Designing a minibinder for a Brucella HD domain-containing protein

The site on this Brucella HD domain-containing protein poses a problem of mixed chemistry. A largely nonpolar helical surface lies beside charged side chains of both signs, so a binder must cover the hydrophobic part while accommodating its polar neighbours. Nothing here is measured in a lab: structures and outcomes alike are computed predictions.

Target sequence: MIDVMAMAFAIGAHAAIDQRRKYTGDPYIVHPRAVVKILRDHGINDPHVIGAAWLHDVVEDTQVTIEQIETTIGPRIGHMVSELTNVPLEFGNRRARLWENLRRSGFASPDSQNIKLADLIDNTRSIVQYDPKFAPKYLEEKADTIDVLTRAKPLLIETARKTLQAGWDQLKNKS

The starting binder has three helices and 66 residues: DDDEEELAMALEFVKFFAEPIAKKGNKKRLYRFKKDLLEEVKDSGSEYADDLYKEFSELFKDFLKR

Predicted starting complex, target first:
């Protein structure tokens, strides 16, 4: 099954660089696991979409390339991962990258937009809990991101918006 | 069949990432890799979980005895 192959690849790629979650020190794989769970909770169970969710940070965070994913896992998953991979730091300053990644997100396939929403949901919960000084900036940027993900599943869009609002509510209570 | 080929490919991916770690003699990172992988396989709810757990355990046995 293609999702099991993608999972094994993703765990190996992140483990090879000993990658950890920034705020907790947990194994990095807890993040793609959470993204997969969010997708399944919203009725998204296509093994190719689940496989791409396992792999969504592999190219951005490791030395694995889109070409390697295309040749070893498959072209459909490789395409979704390419749509989910932010432009490199050499593209420009933070604002230029933000605008280009926003533009690319708006043109991404429905499957990739669903993964991006699930990714946003998990990251929002972590950032609000562990980095409240950064959280307001993150929440503002992700509101713009949700607004361009018009091809995504409506229920997942709704969950993402509620997650941002819950983030604001939590920050209000911490201040 | 397709399931057997997919299991074999998953093993090849783990070998690919484990081999450089083993060459450097970094047993702590190998143990972490093994632990993280086996926990995820066990918690996956996959119908392949028992087979993968067994095969990955044997694979790491070879890498860790070096």
């Amino acid at each position: 099954m293609i999702d099991v192959m993608a999972m094994a690849f993703a765990i190996g790629a992140h483990a090879a660089i000993d990658q950890r979650r920034k705020y907790t020190g947990d194994p990095y794989i807890v993040h793609p696991r959470a993204v997969v769970k969010i997708l399944r909770d919203h009725g998204i169970n296509d093994p190719h979409v689940i496989g791409a969710a396992w792999l969504h940070d592999v190219v951005e965070d490791t030395q694995v390339t889109i070409e390697q994913i295309e040749t070893t896992i498959g072209p459909r998953i490789g395409h979704m991962v390419s749509e989910l991979t932010n432009v490199p730091l050499e593209f420009g300053n933070r604002r230029a990258r933000l605008w280009e990644n926003l533009r690319r997100s708006g043109f991404a396939s429905p499957d990739s937009q669903n993964i991006k929403l699930a990714d946003l949901i998990d990251n929002t919960r972590s950032i609000v809990q562990y980095d409240p000084k950064f959280a307001p900036k993150y929440l503002e940027e992700k509101a713009d991101t949700i607004d361009v993900l018009t091809r995504a599943k409506p229920l997942l869009i709704e969950t993402a918006r509620k997650t941002l609002q819950a983030g604001w509510d939590q920050l209000k209570n911490k201040s | 069949d397709d399931d057997e080929e997919e299991l074999a490919m998953a093993l090849e991916f783990v070998k690919f990432f484990a081999e450089p770690i083993a060459k450097k003699g970094n047993k702590k990172r190998l143990y972490r890799f093994k632990k993280d992988l086996l926990e995820e396989v066990k918690d996956s709810g996959s119908e392949y979980a028992d087979d993968l757990y067994k095969e990955f355990s044997e694979l790491f046995k070879d890498f860790l005895k070096r």

Each mutant is made from, and compared with, the best design so far, called the template. Substitutions are always in the binder.

Changing leucine 52 to tryptophan gives a mutant that, modelled with the target, appears to bind more strongly. The leucine, in the third helix, only grazes the target's Val4, whereas the tryptophan rests against Met1, Val4 and Met5. Its broad ring probably covers nonpolar surface that leucine cannot reach. This mutant becomes the template.

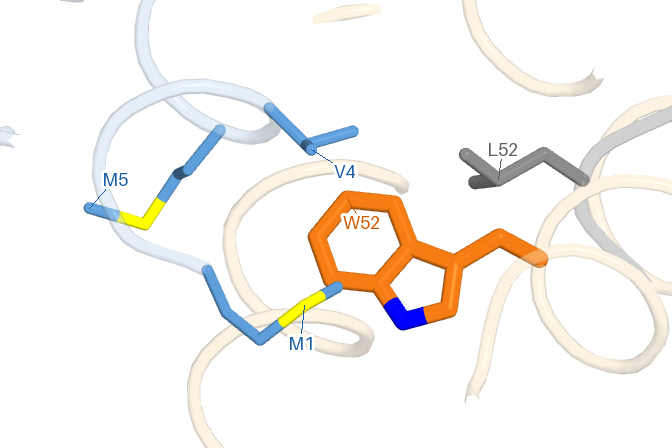
Leucine 52 to tryptophan beside target Met1, Val4 and Met5, with the old side chain gray, the new one orange and target residues blue. The close-ups each come from a single predicted structure, whose polar contacts are dashed; the text follows the consensus of the predictions, so the two can differ.

For phenylalanine 13 to glutamine, phenylalanine 33 to arginine and glutamate 40 to leucine together, the prediction is a large loss of binding. In the template, Phe13 lies on the target's Met5, Phe9, Thr72 and Ile73, Phe33 covers its Ile11, Gly12 and Ala15, and Glu40 pairs with its Arg33. The mutant has no reliable placement. Putting polar groups on hydrophobic patches is a plausible cause, though the three effects cannot be separated. The template stays.

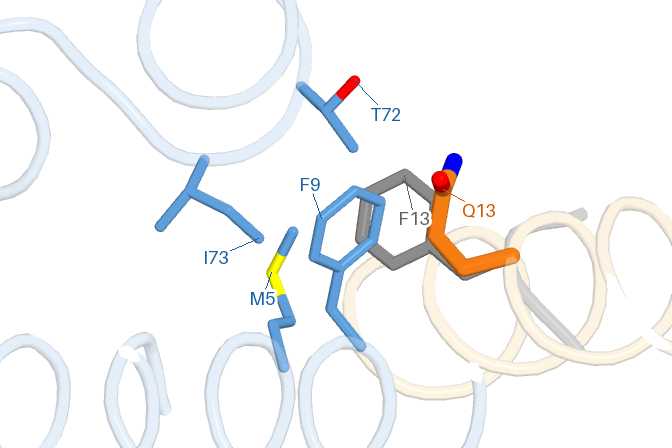
Phenylalanine 13 to glutamine, with target Met5, Phe9, Thr72 and Ile73.

Serine 44 to glycine is judged worse than the template in computed binding and is dropped. A light touch on the target's Val4 disappears, as does a distant contact between binder Phe17 and target Ala16. Glycine may loosen the second helix, where this residue sits.

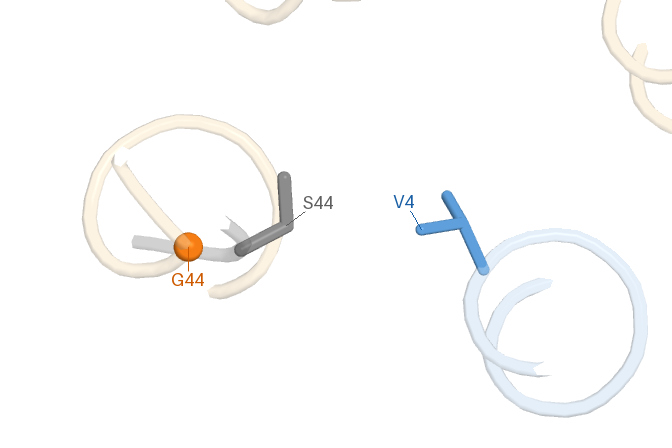
Serine 44 to glycine, with target Val4.

With glutamate 40 to phenylalanine, aspartate 43 to glutamate and serine 46 to aspartate, the binder is predicted to bind better. Phe40 gives up the salt bridge to the target's Arg33 but still lies against that residue, Met7, Ile11 and Trp54, and adds Ile29. Glu43, longer than the aspartate it replaces, takes over the bridge, while loop residue 46 loses contact with target Met1. The likely benefit is a division of labour, with a ring on the nonpolar patch and an acid at its edge, but no substitution is tested alone. All three are kept.

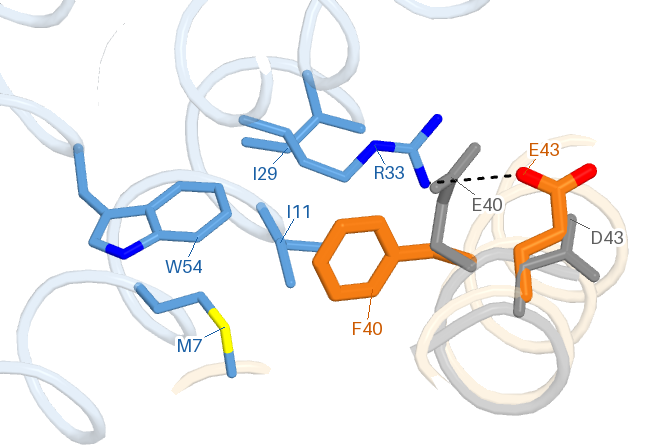
Glutamate 40 to phenylalanine and aspartate 43 to glutamate, with the old binder laid onto the new pose beside target Met7, Ile11, Ile29, Arg33 and Trp54.

Glutamate 6 to asparagine yields a far weaker binder in the model. Glu6, in the first helix, hydrogen-bonds to the backbone of the target's Met1 and touches Met1 and Val4. The shorter asparagine retains only Val4. The lost hydrogen bond may matter in this particular pose, and the template is unchanged.

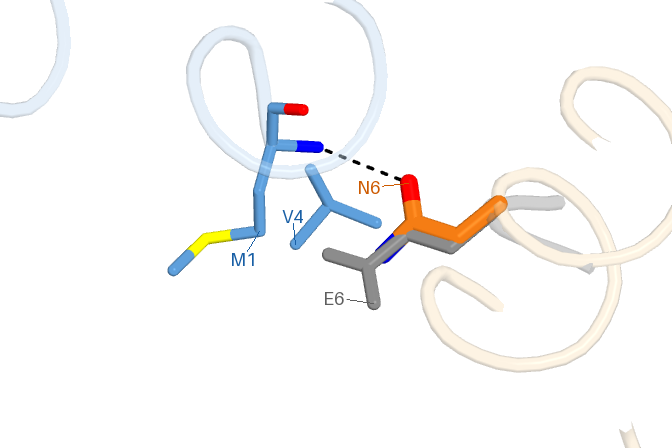
Glutamate 6 to asparagine, with target Met1 and Val4.

For lysine 24 to arginine, the computed result is a large loss against the template. Neither side chain, in the first helix, holds a steady target contact. Elsewhere, binder Glu6 loses its hydrogen bond and binder Phe33 leaves target Ala16, while binder Leu37 gains target Ile11. These indirect changes do not explain so large a drop. The substitution is set aside.

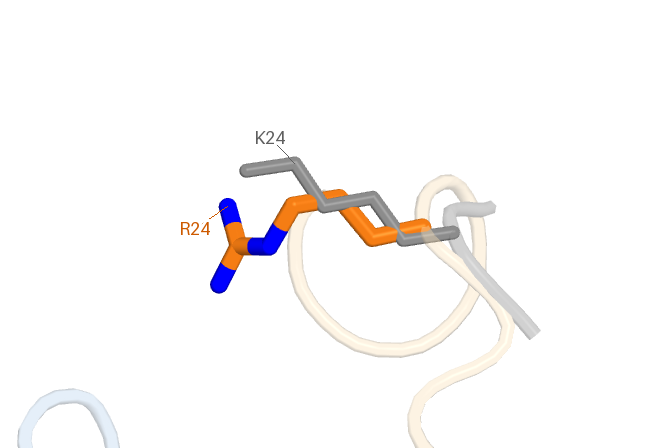
Lysine 24 to arginine, with no target residue close enough to draw.

The mutant combining arginine 29 to glutamine, phenylalanine 33 to glutamate and glutamate 43 to tyrosine is rated far worse in predicted binding, and is discarded. No dependable complex emerges. In the template these second-helix residues provide, respectively, a hydrogen bond to the backbone of target Ala16, cover for target Gly12, Ala15 and Ala16, and the bridge to target Arg33. Burying an acid against those small nonpolar residues is probably costly, but any of the losses could contribute.

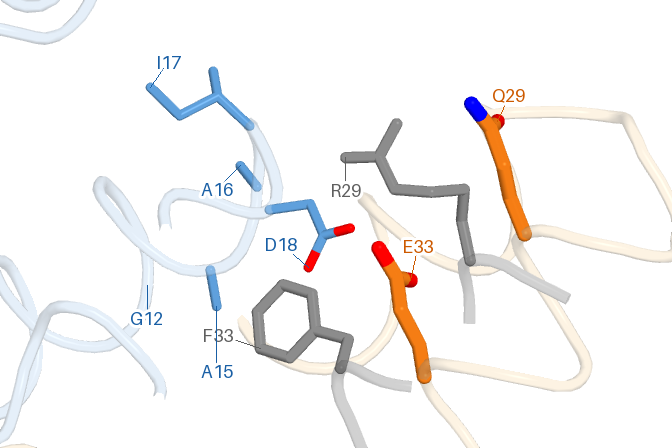
Phenylalanine 33 to glutamate and arginine 29 to glutamine, laid onto the earlier pose beside target Gly12, Ala15, Ala16, Ile17 and Asp18.

According to the prediction, glutamate 6 to asparagine combined with arginine 32 to glutamate binds better than the template. Arg32 bridges to the target's Asp18 but sits near its like-charged Arg20. Glu32 reverses this, bridging to Arg20 while lying near Asp18. The pose shifts: binder Arg29 now pairs with Asp18, binder Asn6 and Ala10 meet target Met5, and binder Ile21 meets target Ala15.

Since Asn6 alone is strongly unfavorable on the same template, Glu32 accounts for the reversal, perhaps by letting each of the two target charges have its own partner. Whether Asn6 helps in the new pose is unknown. Both are carried forward.

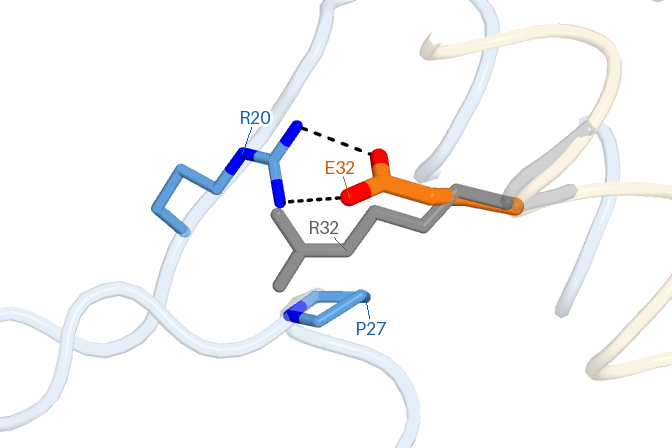
Arginine 32 to glutamate, with the old binder laid onto the new pose beside target Arg20 and Pro27.

Proline 20 to isoleucine, arginine 29 to tyrosine and leucine 37 to phenylalanine give a mutant that seems a far weaker binder when modelled, with no settled position on the target. Pro20 has no steady target contact in the template, but Arg29 pairs with target Asp18 and Leu37 fits against target Ala8 and Ile11. Lost charge pairing, crowding by the new rings or a reshaped first helix could each be responsible. None is kept.

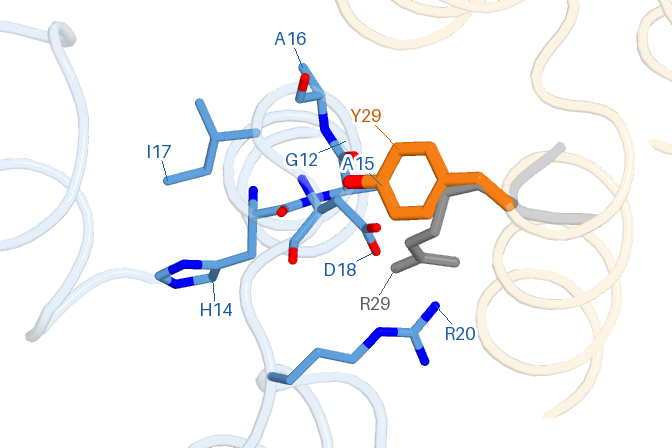
Arginine 29 to tyrosine, laid onto the earlier pose near target Ala15, Ala16, Asp18 and Arg20.

For methionine 9 to lysine with lysine 24 to arginine, predicted binding is about level with the template, which stays. Lys9 keeps the methionine's contact with target Met5, presumably through its hydrocarbon stem, but loses Thr72. Arg24 now hydrogen-bonds to the backbone of target Ala16. Its earlier penalty is not evident here, so its effect seems to depend on context.

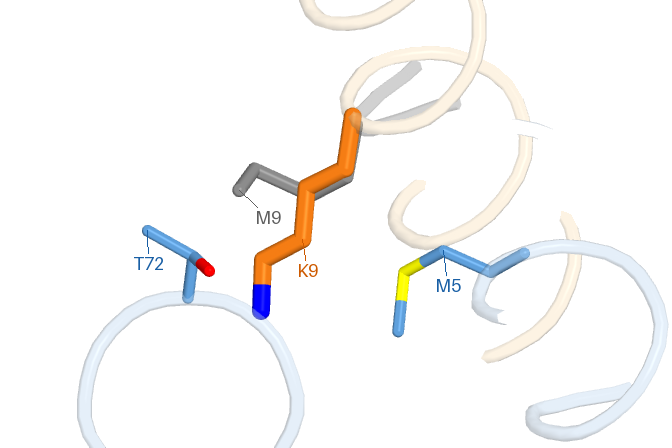
Methionine 9 to lysine, with target Met5 and Thr72.

Methionine 9 to lysine with lysine 15 to arginine is judged roughly equivalent in computed binding and is not adopted. Lys9 again holds target Met5 without Thr72, and position 15 has no steady target contact before or after. Binder Asp3, Asn6 and Tyr48 pick up target Met1 to no evident benefit. Position 9 appears to tolerate a long charged side chain.

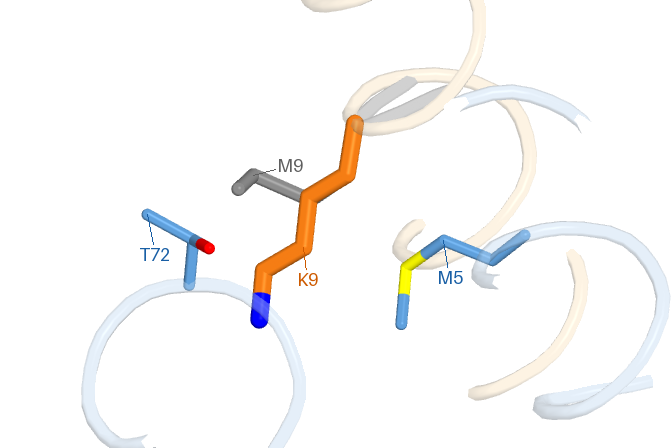
Methionine 9 to lysine in the mutant also carrying Arg15, with target Met5 and Thr72.

With arginine 29 to serine, leucine 37 to phenylalanine and glutamate 43 to isoleucine, the prediction is for far worse binding. The model finds no convincing arrangement. The mutant removes the partners of target Asp18 and Arg33 and enlarges the side chain facing target Ala8 and Ile11. Arg29 and Leu37 again come under suspicion, though neither is changed alone. The template stands.

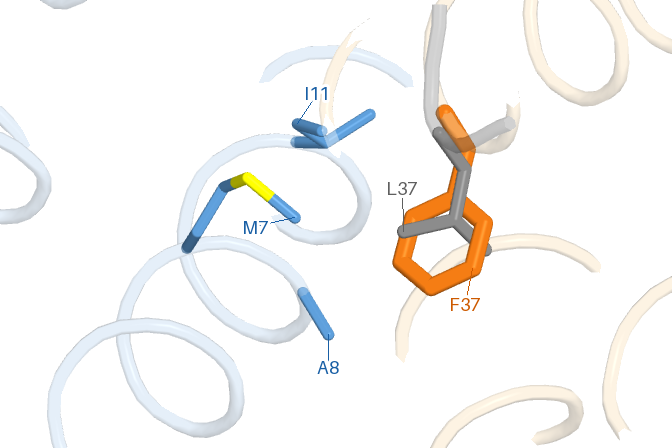
Leucine 37 to phenylalanine, laid onto the earlier pose beside target Met7, Ala8 and Ile11.

Lysine 24 to arginine with tryptophan 52 to leucine makes an apparently weaker binder in the model, and is not retained. Arg24 has no steady target contact, and Leu52 touches only the target's Met1, where the tryptophan covers Val4 and Met5. This agrees with the earlier gain from tryptophan, although Arg24 may share the blame.

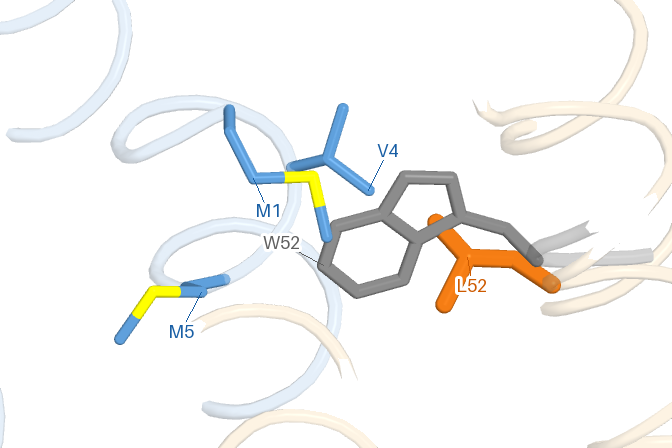
Tryptophan 52 to leucine, with target Met1, Val4 and Met5.

For aspartate 1 to serine, aspartate 36 to isoleucine and lysine 65 to alanine, the predicted result is a gain in binding. Positions 1 and 65 have no steady target contact in either form. In the second helix, Asp36 touches only target Ile29, whereas Ile36 also reaches Ile11 and Pro27. Binder Arg29 trades its bridge to target Asp18 for a hydrogen bond to the backbone of Ala15. Replacing an acid on a nonpolar patch is the likeliest source of the gain, though it is not isolated. All three join the template.

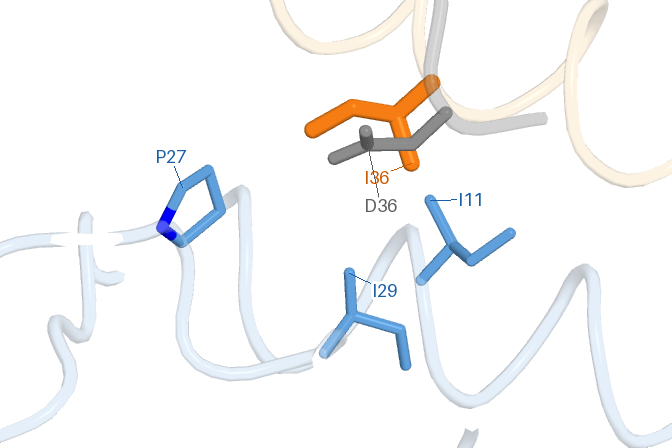
Aspartate 36 to isoleucine, with target Ile11, Pro27 and Ile29.

Glutamate 5 to isoleucine with leucine 59 to isoleucine is rated about equal to the template in predicted binding, and is left out. These positions, in the first and third helices, make no steady target contact before or after. Binder Asn6, Asp46 and Trp52 gain contact with target Met1, again without clear benefit.

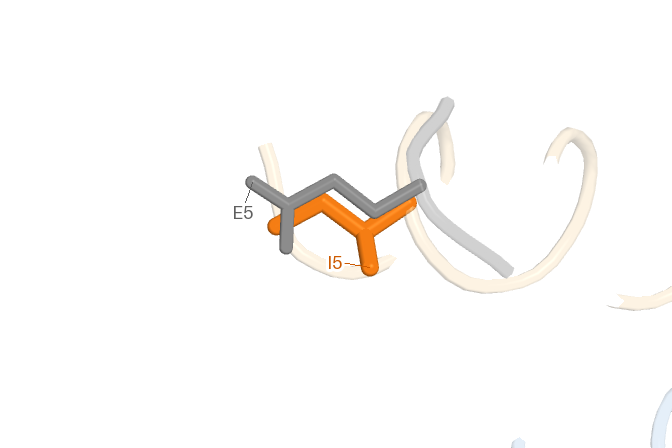
Glutamate 5 to isoleucine, with no target residue close enough to draw.

The best design therefore carries Ser1, Asn6, Glu32, Ile36, Phe40, Glu43, Asp46, Trp52 and Ala65. Its interface is modelled with confidence, and it is predicted to bind far better than the starting design.

Final sequence: SDDEENLAMALEFVKFFAEPIAKKGNKKRLYEFKKILLEFVKESGDEYADDWYKEFSELFKDFLAR

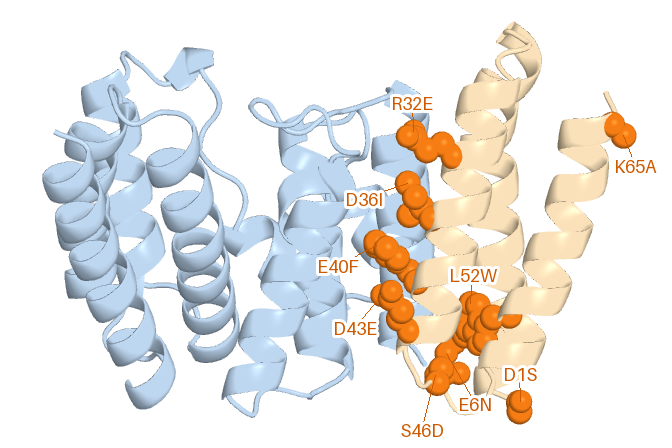
The whole final complex, with the target pale blue, the binder pale orange and side chains that differ from the start as orange spheres.

The predictions favor broad hydrophobic coverage of this target. On the binder's first helix, Phe13 and Phe17 cover the surface around target Phe9. On the second, Phe33, Ile36, Leu37 and Phe40 follow the strip around target Ala8, Ile11, Ala15 and Ile29. From the third, Trp52 covers target Val4 and Met5, with the best support from a single substitution.

At the edges, the predictions favor long polar side chains on the binder: Glu43 for target Arg33, Glu32 for target Arg20, and Arg29 for the backbone of target Ala15 and Ala16 beside Asp18. They argue against polar or charged replacements at binder positions 13 and 33, phenylalanine at 37, and removal of Arg29 or Glu43, although these warnings all come from combined substitutions. Glycine at 44 is disfavored on its own. Asn6 and Arg24 fare differently in different backgrounds, so both need checking in any new template.